# Reading a minibinder interface, mutant by mutant

The target is the reductase component of 3-hydroxy-9,10-secoandrosta-1,3,5(10)-triene-9,17-dione monooxygenase from Actinomycetota.

Target sequence: MKVVEPQRFREVMSHFATGVTVVTASTADGPVGMTANAVCSLSLDPLLALVCFDNGSRTLRVVREERRFGINVLASGQQDLARLFASKTPEAEKFAGVQHTVHEGIPVIEGTIAWVGCELEQLIPGGDHTIGIGAVIAAEKATERDPLVWYRGEYR

Starting minibinder: NPFMTVDEAIVEQYRILRENEPVEGIKKAAEIIQEFDDPEDQYELLQMLLSLTQAVFDERAARLENQ

A model of the two together, with the target as the first chain:
């Protein structure tokens, strides 16, 4: 069996779509959030999820201090929400028009297809990003909508 | 590591992820990223780490389902 060249693998994987999430956390001054597609399942036993944070992310700073975060899986049609939480808009403005609840200190955005609540286990350096590993403390399917998809630089 | 290519790093990341407990696997596989100086290589190894982590998760989940 031939070994697949990493360049070819990377090219192939760039054509695989991902879901889109908003990772949320609470501060004393209100919620924060960032759009993320670098999210995966890590383990069923123990139940763990993994999120990559840009090292400059305010959401990473909050998660490091508060040690709880949510992974809100966006639905089809929520691309404006994805763009908002990927932008440099101040946090108070981001959440001003965004309906959310709080579950055990974790902001949960309404209208998403699912969410996962996590308690931070580890932060691990990964170049110019930080890998966050969370112990899953809650997980809910919220709506019967199709997911928002990220494919080759486009929301679908 | 001046003798490790990106190709070899990906193979080693996969081996590490399969052979270790999930958190320890991530720690060790992420250390390989630090052995590269080129930021583009580091970024691509991080993306591969995520893809490989999901693949190992799916393999393990499938094994539990069949037991």
């Amino acid at each position: 069996m031939k070994v697949v060249e990493p360049q070819r693998f990377r090219e192939v994987m760039s054509h695989f779509a991902t879901g889109v999430t908003v990772v949320t956390a609470s501060t004393a001054d209100g919620p924060v959030g960032m759009t993320a597609n670098a999210v995966c399942s890590l383990s069923l036993d123990p139940l763990l999820a993994l999120v990559c944070f840009d090292n400059g992310s305010r959401t990473l700073r909050v998660v490091r201090e508060e040690r709880r975060f949510g992974i809100n899986v966006l639905a089809s049609g929520q691309q404006d929400l994805a763009r908002l939480f990927a932008s440099k808009t101040p946090e108070a403005e981001k959440f001003a028009g965004v309906q959310h609840t709080v579950h055990e200190g974790i902001p949960v955005i309404e209208g998403t297809i699912a969410w996962v609540g996590c308690e931070l286990e580890q932060l691990i350096p990964g170049g110019d990003h930080t890998i966050g590993i969370g112990a899953v403390i809650a997980a809910e399917k919220a709506t019967e909508r199709d997911p928002l998809v990220w494919y080759r630089g486009e929301y679908r | 590591n001046p003798f490790m290519t990106v190709d070899e790093a990906i193979v080693e990341q996969y081996r590490i992820l399969r052979e270790n407990e999930p958190v320890e696997g991530i720690k060790k596989a992420a250390e390989i990223i630090q052995e590269f100086d080129d930021p583009e290589d580091q970024y691509e190894l991080l993306q591969m780490l995520l893809s490989l982590t999901q693949a190992v998760f799916d393999e393990r989940a499938a094994r539990l389902e069949n037991q």

All structures and binding effects described here are computed predictions, not measurements.

## 1. Gln34Leu

The starting design is our first reference, the design a mutant has to beat. Gln34, in the binder's second helix, only grazes target Pro125, Gly126 and Gly127. Is Gln34Leu worth synthesizing for tighter binding?

Prediction: Yes, likely worth it. This mutant becomes the reference.

Leu34 settles against target Gly126, while binder Ile33 loses its contact there. Glycine leaves the backbone exposed, and a nonpolar side chain may cover that flat patch better than a flexible amide.

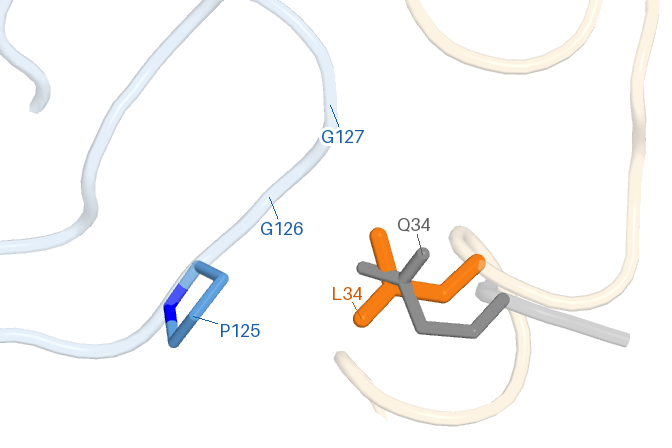
Gln34Leu beside target Pro125, Gly126 and Gly127, with the old side chain gray, the new one orange and target residues blue. Here and below, any dashes link polar atoms that lie close in one sampled model; the text goes by what most predictions agree on, which may be fewer bonds.

## 2. Met48Tyr

Met48, in the binder's third helix, lies against Phe9 and Arg10 of a target helix. What does Met48Tyr do to binding?

Prediction: It erodes binding severely.

No reliable bound arrangement emerges, so there are no new contacts to inspect. Methionine can bend to fit its neighbors, whereas a rigid tyrosine ring may find no room.

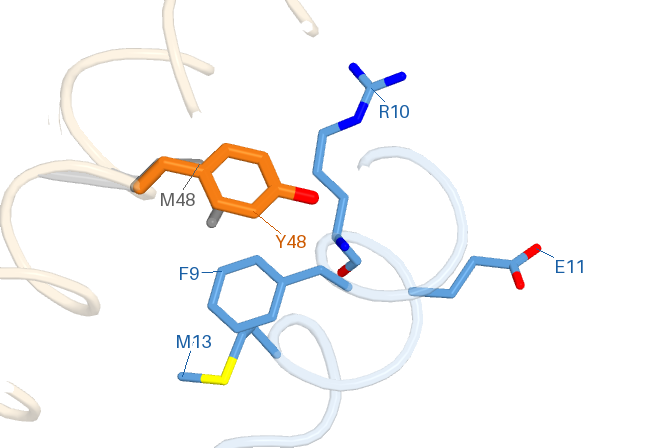
Met48Tyr overlaid on the reference pose, near target Phe9, Arg10 and Met13.

## 3. Glu44Asp/Leu49Tyr

In the same binder helix, Glu44 forms a salt bridge with target Arg10, and Leu49 brushes target Ile131. Is Glu44Asp/Leu49Tyr good or bad for binding?

Prediction: Very bad.

The mutant cannot be placed on the target with confidence. Aspartate keeps the charge but shortens its reach, and tyrosine adds bulk. Either could be responsible.

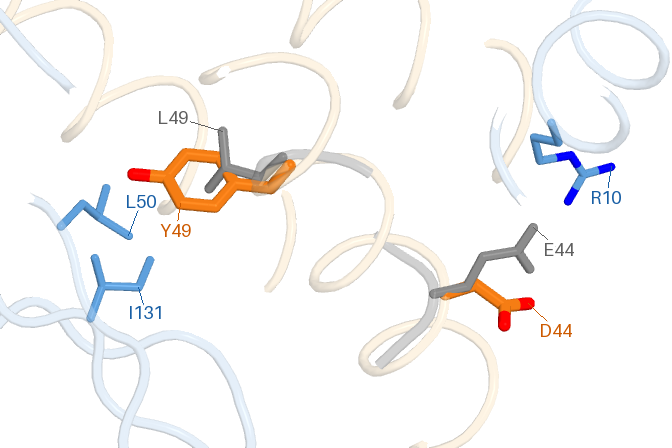
Glu44Asp/Leu49Tyr overlaid on the reference pose, with target Arg10, Leu50 and Ile131.

## 4. Leu50Phe/Thr53Leu

Binder Leu50 rests on target Ala38 and Cys52; one turn along, Thr53 meets target Cys40 and Leu42. How would Leu50Phe/Thr53Leu change the interaction?

Prediction: It would weaken it greatly.

The complex has no dependable geometry. Both replacements suit a nonpolar surface chemically, but both are larger, and together they may hold the helix away from the target's strands.

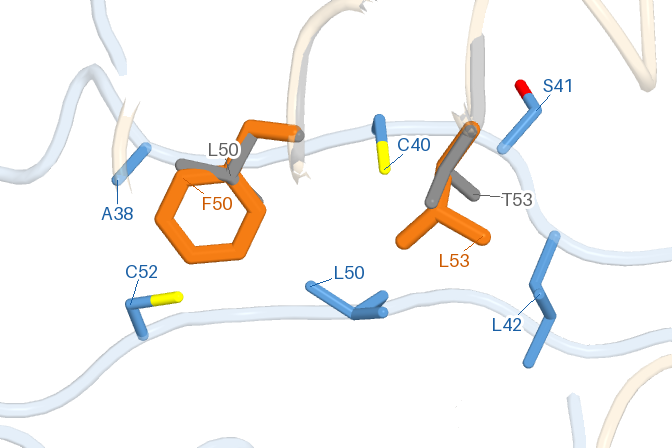
Leu50Phe/Thr53Leu overlaid on the reference pose, facing target Ala38, Cys40, Leu42 and Cys52.

## 5. Leu46Pro

Leu46, within the binder's third helix, nestles among target Cys52, His129 and Ile131. Would you keep Leu46Pro or drop it?

Prediction: Drop it; binding suffers badly.

No convincing complex is found. Proline lacks the backbone NH that a helix uses for hydrogen bonding, so it probably distorts the helix while also removing leucine's nonpolar contacts.

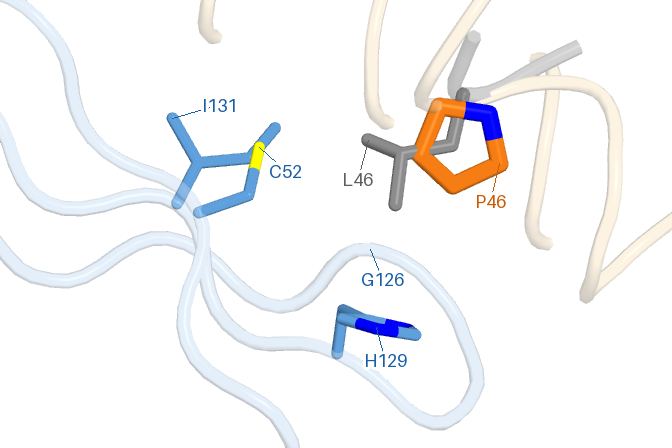
Leu46Pro overlaid on the reference pose, near target Cys52, His129 and Ile131.

## 6. Gln54Tyr

Gln54, farther along that binder helix, touches target Cys40 and hydrogen-bonds to the backbone of target Ser41. If tighter binding is the goal, is Gln54Tyr worth making?

Prediction: No, it probably binds far worse.

The binder's position becomes uncertain. A side chain that reaches the target's backbone may have little space around it, making the bulk of tyrosine a plausible cause.

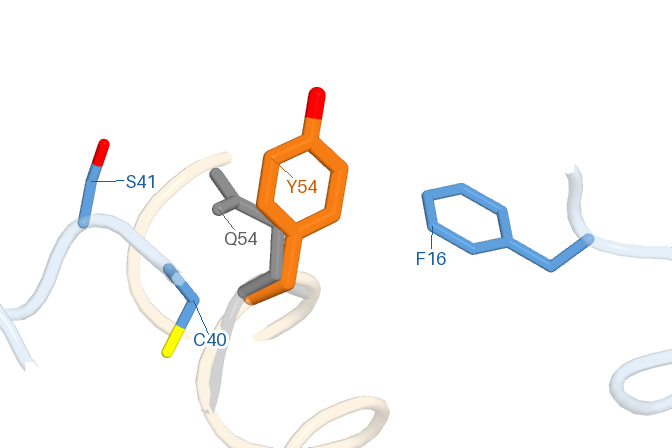
Gln54Tyr overlaid on the reference pose, with target Phe16, Cys40 and Ser41.

## 7. Ile26Val/Leu50Val

Ile26, in the binder's second helix, contacts target Leu42, Leu50, Ile124, Ile131 and Ile133. The binder's own Leu50 sits on target Ala38 and Cys52. Briefly, how does Ile26Val/Leu50Val affect binding?

Prediction: It boosts binding. Both mutations join Gln34Leu in the new reference.

Val26 retains target Leu50 and Ile131, and Val50 meets target Ala38 and Cys40. Binder Ile33 regains target Gly126, while Met48 leaves target Phe9. Smaller nonpolar side chains may let both helices seat more comfortably, though neither mutation can be credited alone.

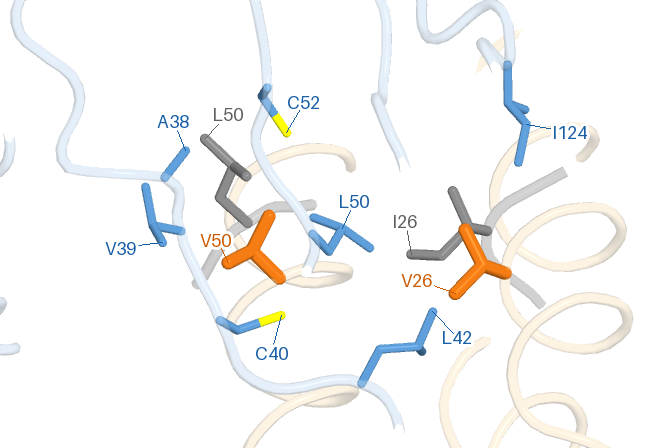
Ile26Val/Leu50Val against target Ala38, Cys40, Leu42, Leu50, Cys52 and Ile124.

## 8. Gln54Ser

In the reference, binder Gln54 still touches target Cys40 and hydrogen-bonds to the Ser41 backbone. Good or bad for binding: Gln54Ser?

Prediction: Neither good nor bad, so the reference stays.

Ser54 keeps the Cys40 contact without the hydrogen bond. Elsewhere, binder Glu44 picks up target Arg10, and Thr53 loses target Leu42. The bond appears dispensable, which supports crowding as the explanation for tyrosine's result.

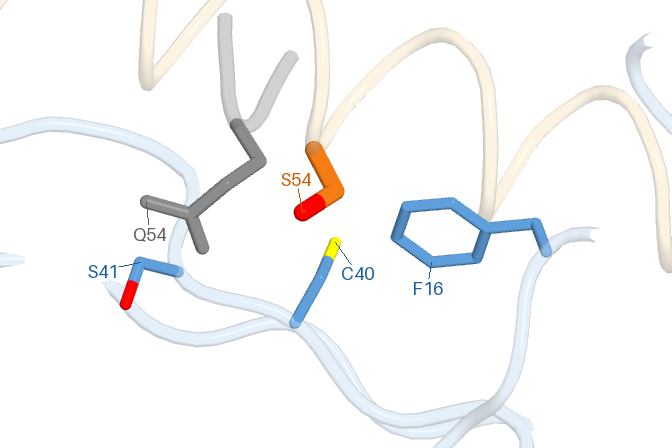
Gln54Ser near target Phe16, Cys40 and Ser41.

## 9. Gln42His/Val50Phe

Gln42, in the binder's third helix, skims target loop residues Gly127 and Asp128. Val50 lies on target Ala38 and Cys40. What would Gln42His/Val50Phe do to the interaction?

Prediction: It would weaken it.

His42 leans on target Gly127, and Phe50 spreads across target Ala38, Val39, Cys40, Leu50, Val51, Cys52 and Ile131. Binder Ile33 loses target Gly126. More contact need not mean better fit: the ring may be wedging the surfaces apart, although histidine could share the blame.

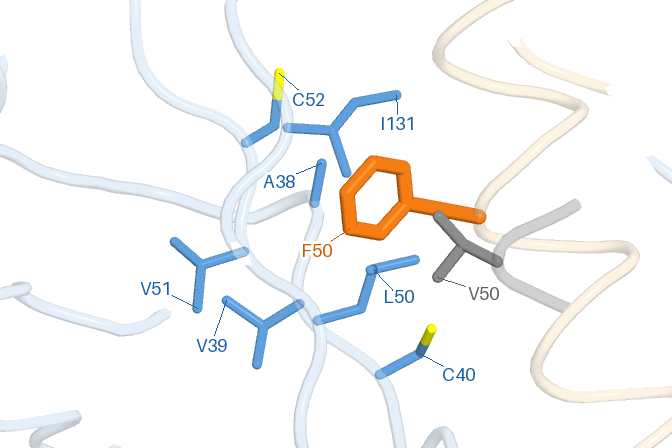
Val50Phe among target Ala38, Val39, Cys40, Leu50, Val51, Cys52 and Ile131.

## 10. Lys27Asp

Lys27, in the binder's second helix, hydrogen-bonds to target Gln122 and lies along target Ile124. Should Lys27Asp be kept or dropped?

Prediction: Either way; binding hardly shifts. The reference retains lysine.

Asp27 makes only glancing contact with those residues. Since the charge is reversed and the hydrogen bond lost at no clear cost, lysine's interactions probably contribute little.

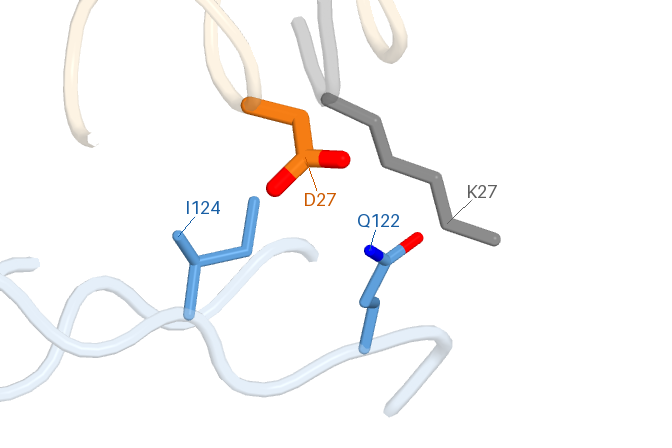
Lys27Asp beside target Gln122 and Ile124.

## 11. Tyr43Lys/Ser51Glu

On the binder's third helix, Tyr43 touches target His129 and Ser51 touches target Phe16. Would Tyr43Lys/Ser51Glu be worth synthesizing to tighten binding?

Prediction: Probably not; binding looks unchanged.

Neither new residue stays in contact with the target. These positions likely lie at the rim of the interface, where charged side chains can turn toward water.

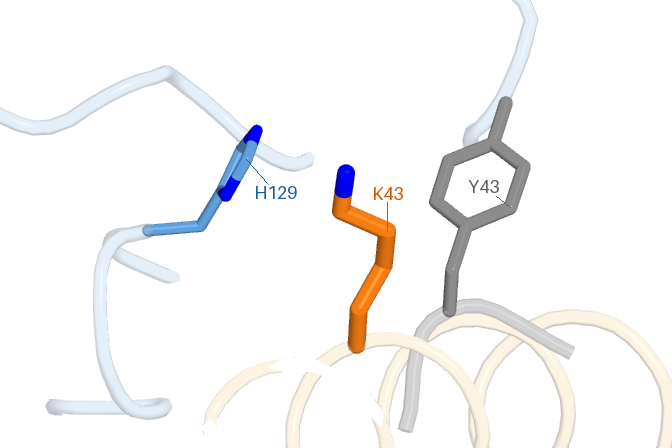
Tyr43Lys near target His129.

## 12. Glu44Ala/Leu46Tyr

In the current reference, binder Glu44 rests against target Phe9, and Leu46 against target Cys52, His129 and Ile131. In short, how does Glu44Ala/Leu46Tyr change binding?

Prediction: It erodes binding sharply.

Ala44 still reaches Phe9. Tyr46 keeps Cys52 and His129 and adds a hydrogen bond to the histidine, but gives up Ile131, which binder Leu49 now touches. A poorer nonpolar fit may outweigh the new bond. Losing negative charge near target Arg10 could also matter.

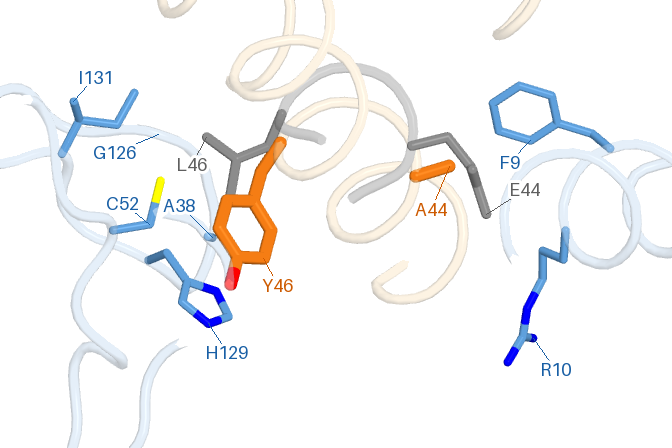
Glu44Ala/Leu46Tyr with target Phe9, Arg10, Cys52, His129 and Ile131.

## 13. Arg18Lys/Leu64Lys

Arg18, in the binder's first helix, has no lasting contact with the target. Leu64, near the end of the third, just reaches target Leu44. Is Arg18Lys/Leu64Lys good or bad for binding?

Prediction: Neither; it is about level with the reference.

Neither lysine engages the target consistently. Both probably face solvent, which suits their charge.

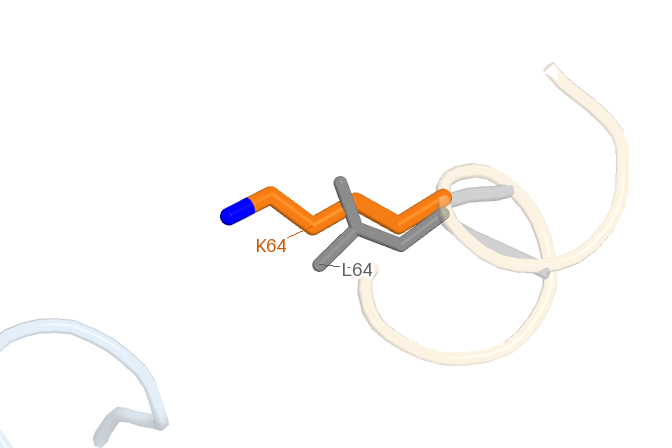
Leu64Lys with the reference binder overlaid on the mutant's pose and no target residue close enough to draw.

## 14. Lys27Arg/Ala30Ile

Binder Lys27 hydrogen-bonds to target Gln122 and touches Ile124. A turn later, Ala30 lightly contacts target Ile124, Pro125 and Ile131. How would Lys27Arg/Ala30Ile alter the interaction?

Prediction: It would weaken it.

Arg27 preserves the hydrogen bond but leaves Ile124. Ile30 presses on Ile124 and Ile131, and binder Ile33 loses target Gly126. Because position 27 tolerates aspartate, added bulk at 30 is the likelier cause, though it is not tested separately.

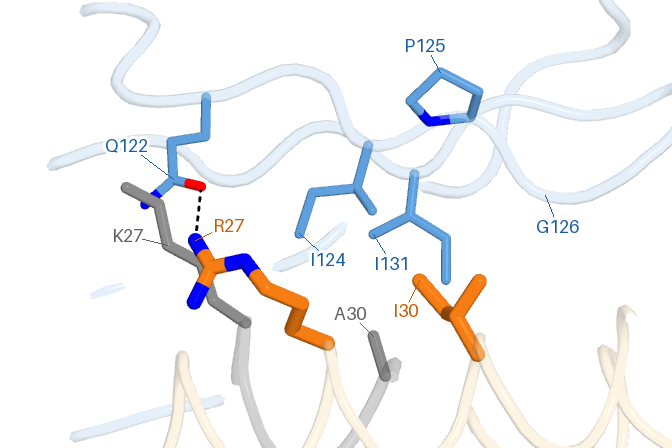
Lys27Arg/Ala30Ile near target Gln122, Ile124, Pro125 and Ile131.

## 15. Glu40Asp

Glu40, early in the binder's third helix, touches Pro6 in a target helix. Would you keep Glu40Asp or drop it?

Prediction: Either way; binding stays about the same. Glutamate remains in the reference.

The shorter Asp40 falls away from Pro6, while binder Met48 gains target Phe9 and Leu49 gains target Ile131. The proline contact seems minor, or else those gains offset its loss.

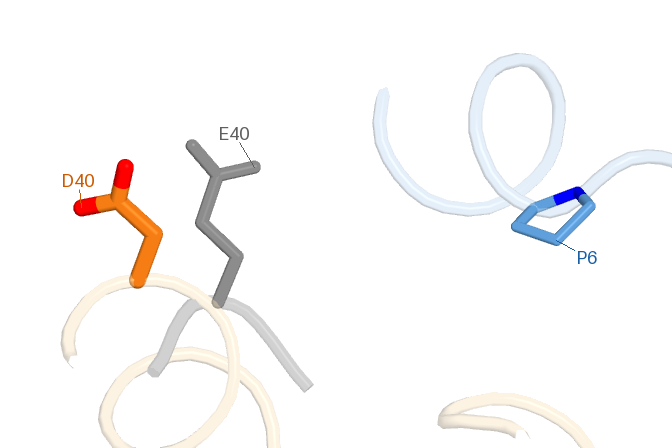
Glu40Asp near target Pro6.

## 16. Lys27Pro/Gln54Glu

Binder Lys27 and Gln54 hydrogen-bond to target Gln122 and the Ser41 backbone, respectively, and touch target Ile124 and Cys40. Is Lys27Pro/Gln54Glu worth making for tighter binding?

Prediction: No, it probably binds much worse.

Pro27 keeps Ile124 and Glu54 keeps Cys40, but both hydrogen bonds vanish. Binder Pro22, Val23 and Thr53 also lose target Ser43, Ile133 and Leu42, respectively. Each bond appears expendable in earlier mutants, so helix distortion by proline or a partly buried glutamate charge seems a better explanation.

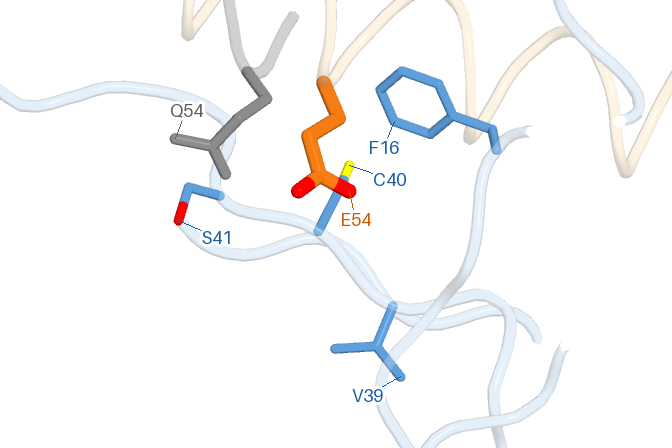
Gln54Glu beside target Phe16, Val39, Cys40 and Ser41.

## 17. Glu44Val/Val50Met

Binder Glu44 meets target Phe9, and Val50 meets target Ala38 and Cys40. Put simply, what does Glu44Val/Val50Met do to binding?

Prediction: It erodes binding.

Val44 maintains the Phe9 contact. Met50 extends to target Val39, Leu50 and Cys52 as well, while binder Tyr43 loses target His129. As with phenylalanine, position 50 may be overfilled, but the loss of glutamate cannot be ruled out as the cause.

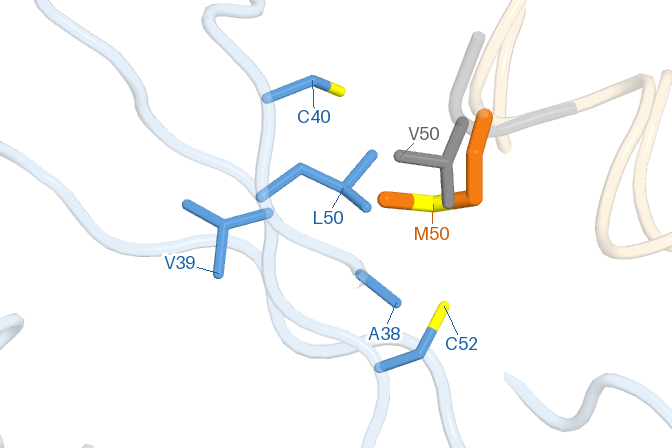
Val50Met against target Ala38, Val39, Cys40, Leu50 and Cys52.

## 18. Pro22Asn/Val26Phe

At the start of the binder's second helix, Pro22 sits on target Leu42 and Ser43. Val26 contacts target Leu50 and Ile131. Good or bad for binding: Pro22Asn/Val26Phe?

Prediction: Bad, by a wide margin.

Asn22 disengages, while Phe26 adds target Leu42 and Ile124 to valine's contacts. Binder Val23 loses target Ile133, and Thr53 loses target Leu42. The large ring may lift this end of the binder, and polar asparagine may be a poor substitute for proline against a leucine.

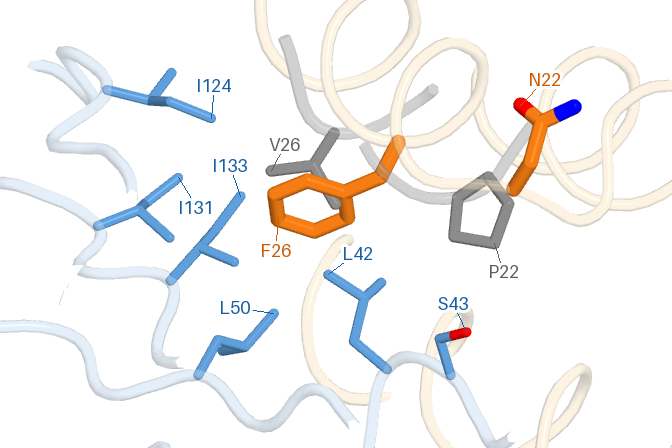
Pro22Asn/Val26Phe with target Leu42, Ser43, Leu50, Ile124, Ile131 and Ile133.

## 19. Leu46Ile/Gln54Arg

Binder Leu46 fits among target Cys52, His129 and Ile131, while Gln54 touches target Cys40 and hydrogen-bonds to the Ser41 backbone. How would Leu46Ile/Gln54Arg change the interaction?

Prediction: It would weaken it, so the reference stands.

Ile46 keeps leucine's partners and adds target Gly126. Arg54 lacks the hydrogen bond but touches target Phe16 and Cys40. The contacts do not clearly explain the decline; arginine's size and charge or isoleucine's different branching could be at fault.

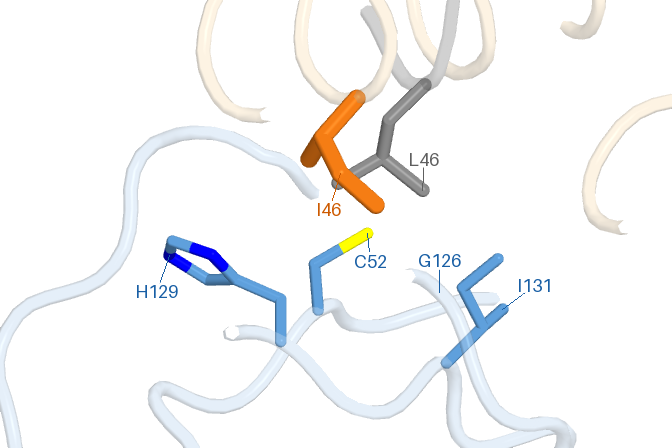
Leu46Ile among target Cys52, Gly126, His129 and Ile131.

## What this target wants from a binder

The best design overall is Ile26Val/Gln34Leu/Leu50Val. It is predicted to bind far better than the starting design, with a confidently modelled interface.

Final minibinder: NPFMTVDEAIVEQYRILRENEPVEGVKKAAEIILEFDDPEDQYELLQMLVSLTQAVFDERAARLENQ

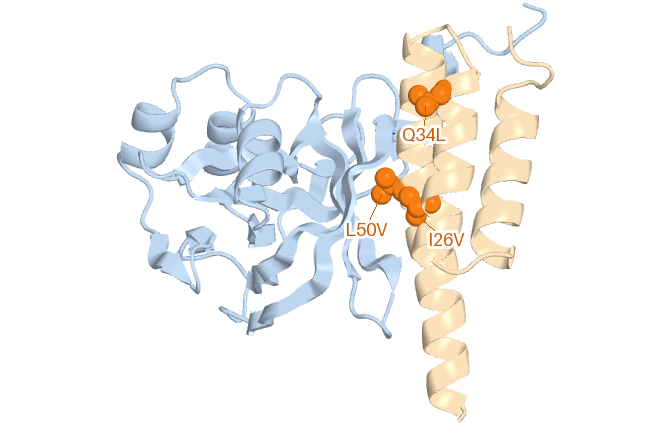
The final complex, with the target pale blue, the binder pale orange and side chains that differ from the start shown as orange spheres.

The predictions favor two binder helices lying closely against the target's largely nonpolar strands. At the center, they favor compact hydrophobic residues: Val26 against target Leu50 and Ile131, and Val50 against target Ala38 and Cys40, a benefit seen only as a pair. Leucine is the preferred choice at 46, among target Cys52, His129 and Ile131, and at 34, over target Gly126.

Around this center, the modelled interface uses binder Pro22, Thr53 and Phe57 on target Leu42 and its neighbors, Val23 on target Ile133, Ile33 on target Gly126, and flexible Met48 on target Met13. Position 54 does best with a neutral polar residue, glutamine or serine. Glu44 is prudent to retain, since every mutant replacing it is predicted to bind worse, although each carries a second mutation. Binder positions 18, 27, 40, 43, 51 and 64 tolerate at least some substitution.

The predictions argue against tyrosine at 48 or 54 and against proline within the contacting helices. With less certainty, because the evidence comes from paired mutations, they also disfavor bulky residues at 26, 30, 46, 49, 50 and 53, and charge at 54. On this surface they favor a close fit over extra contacts or hydrogen bonds.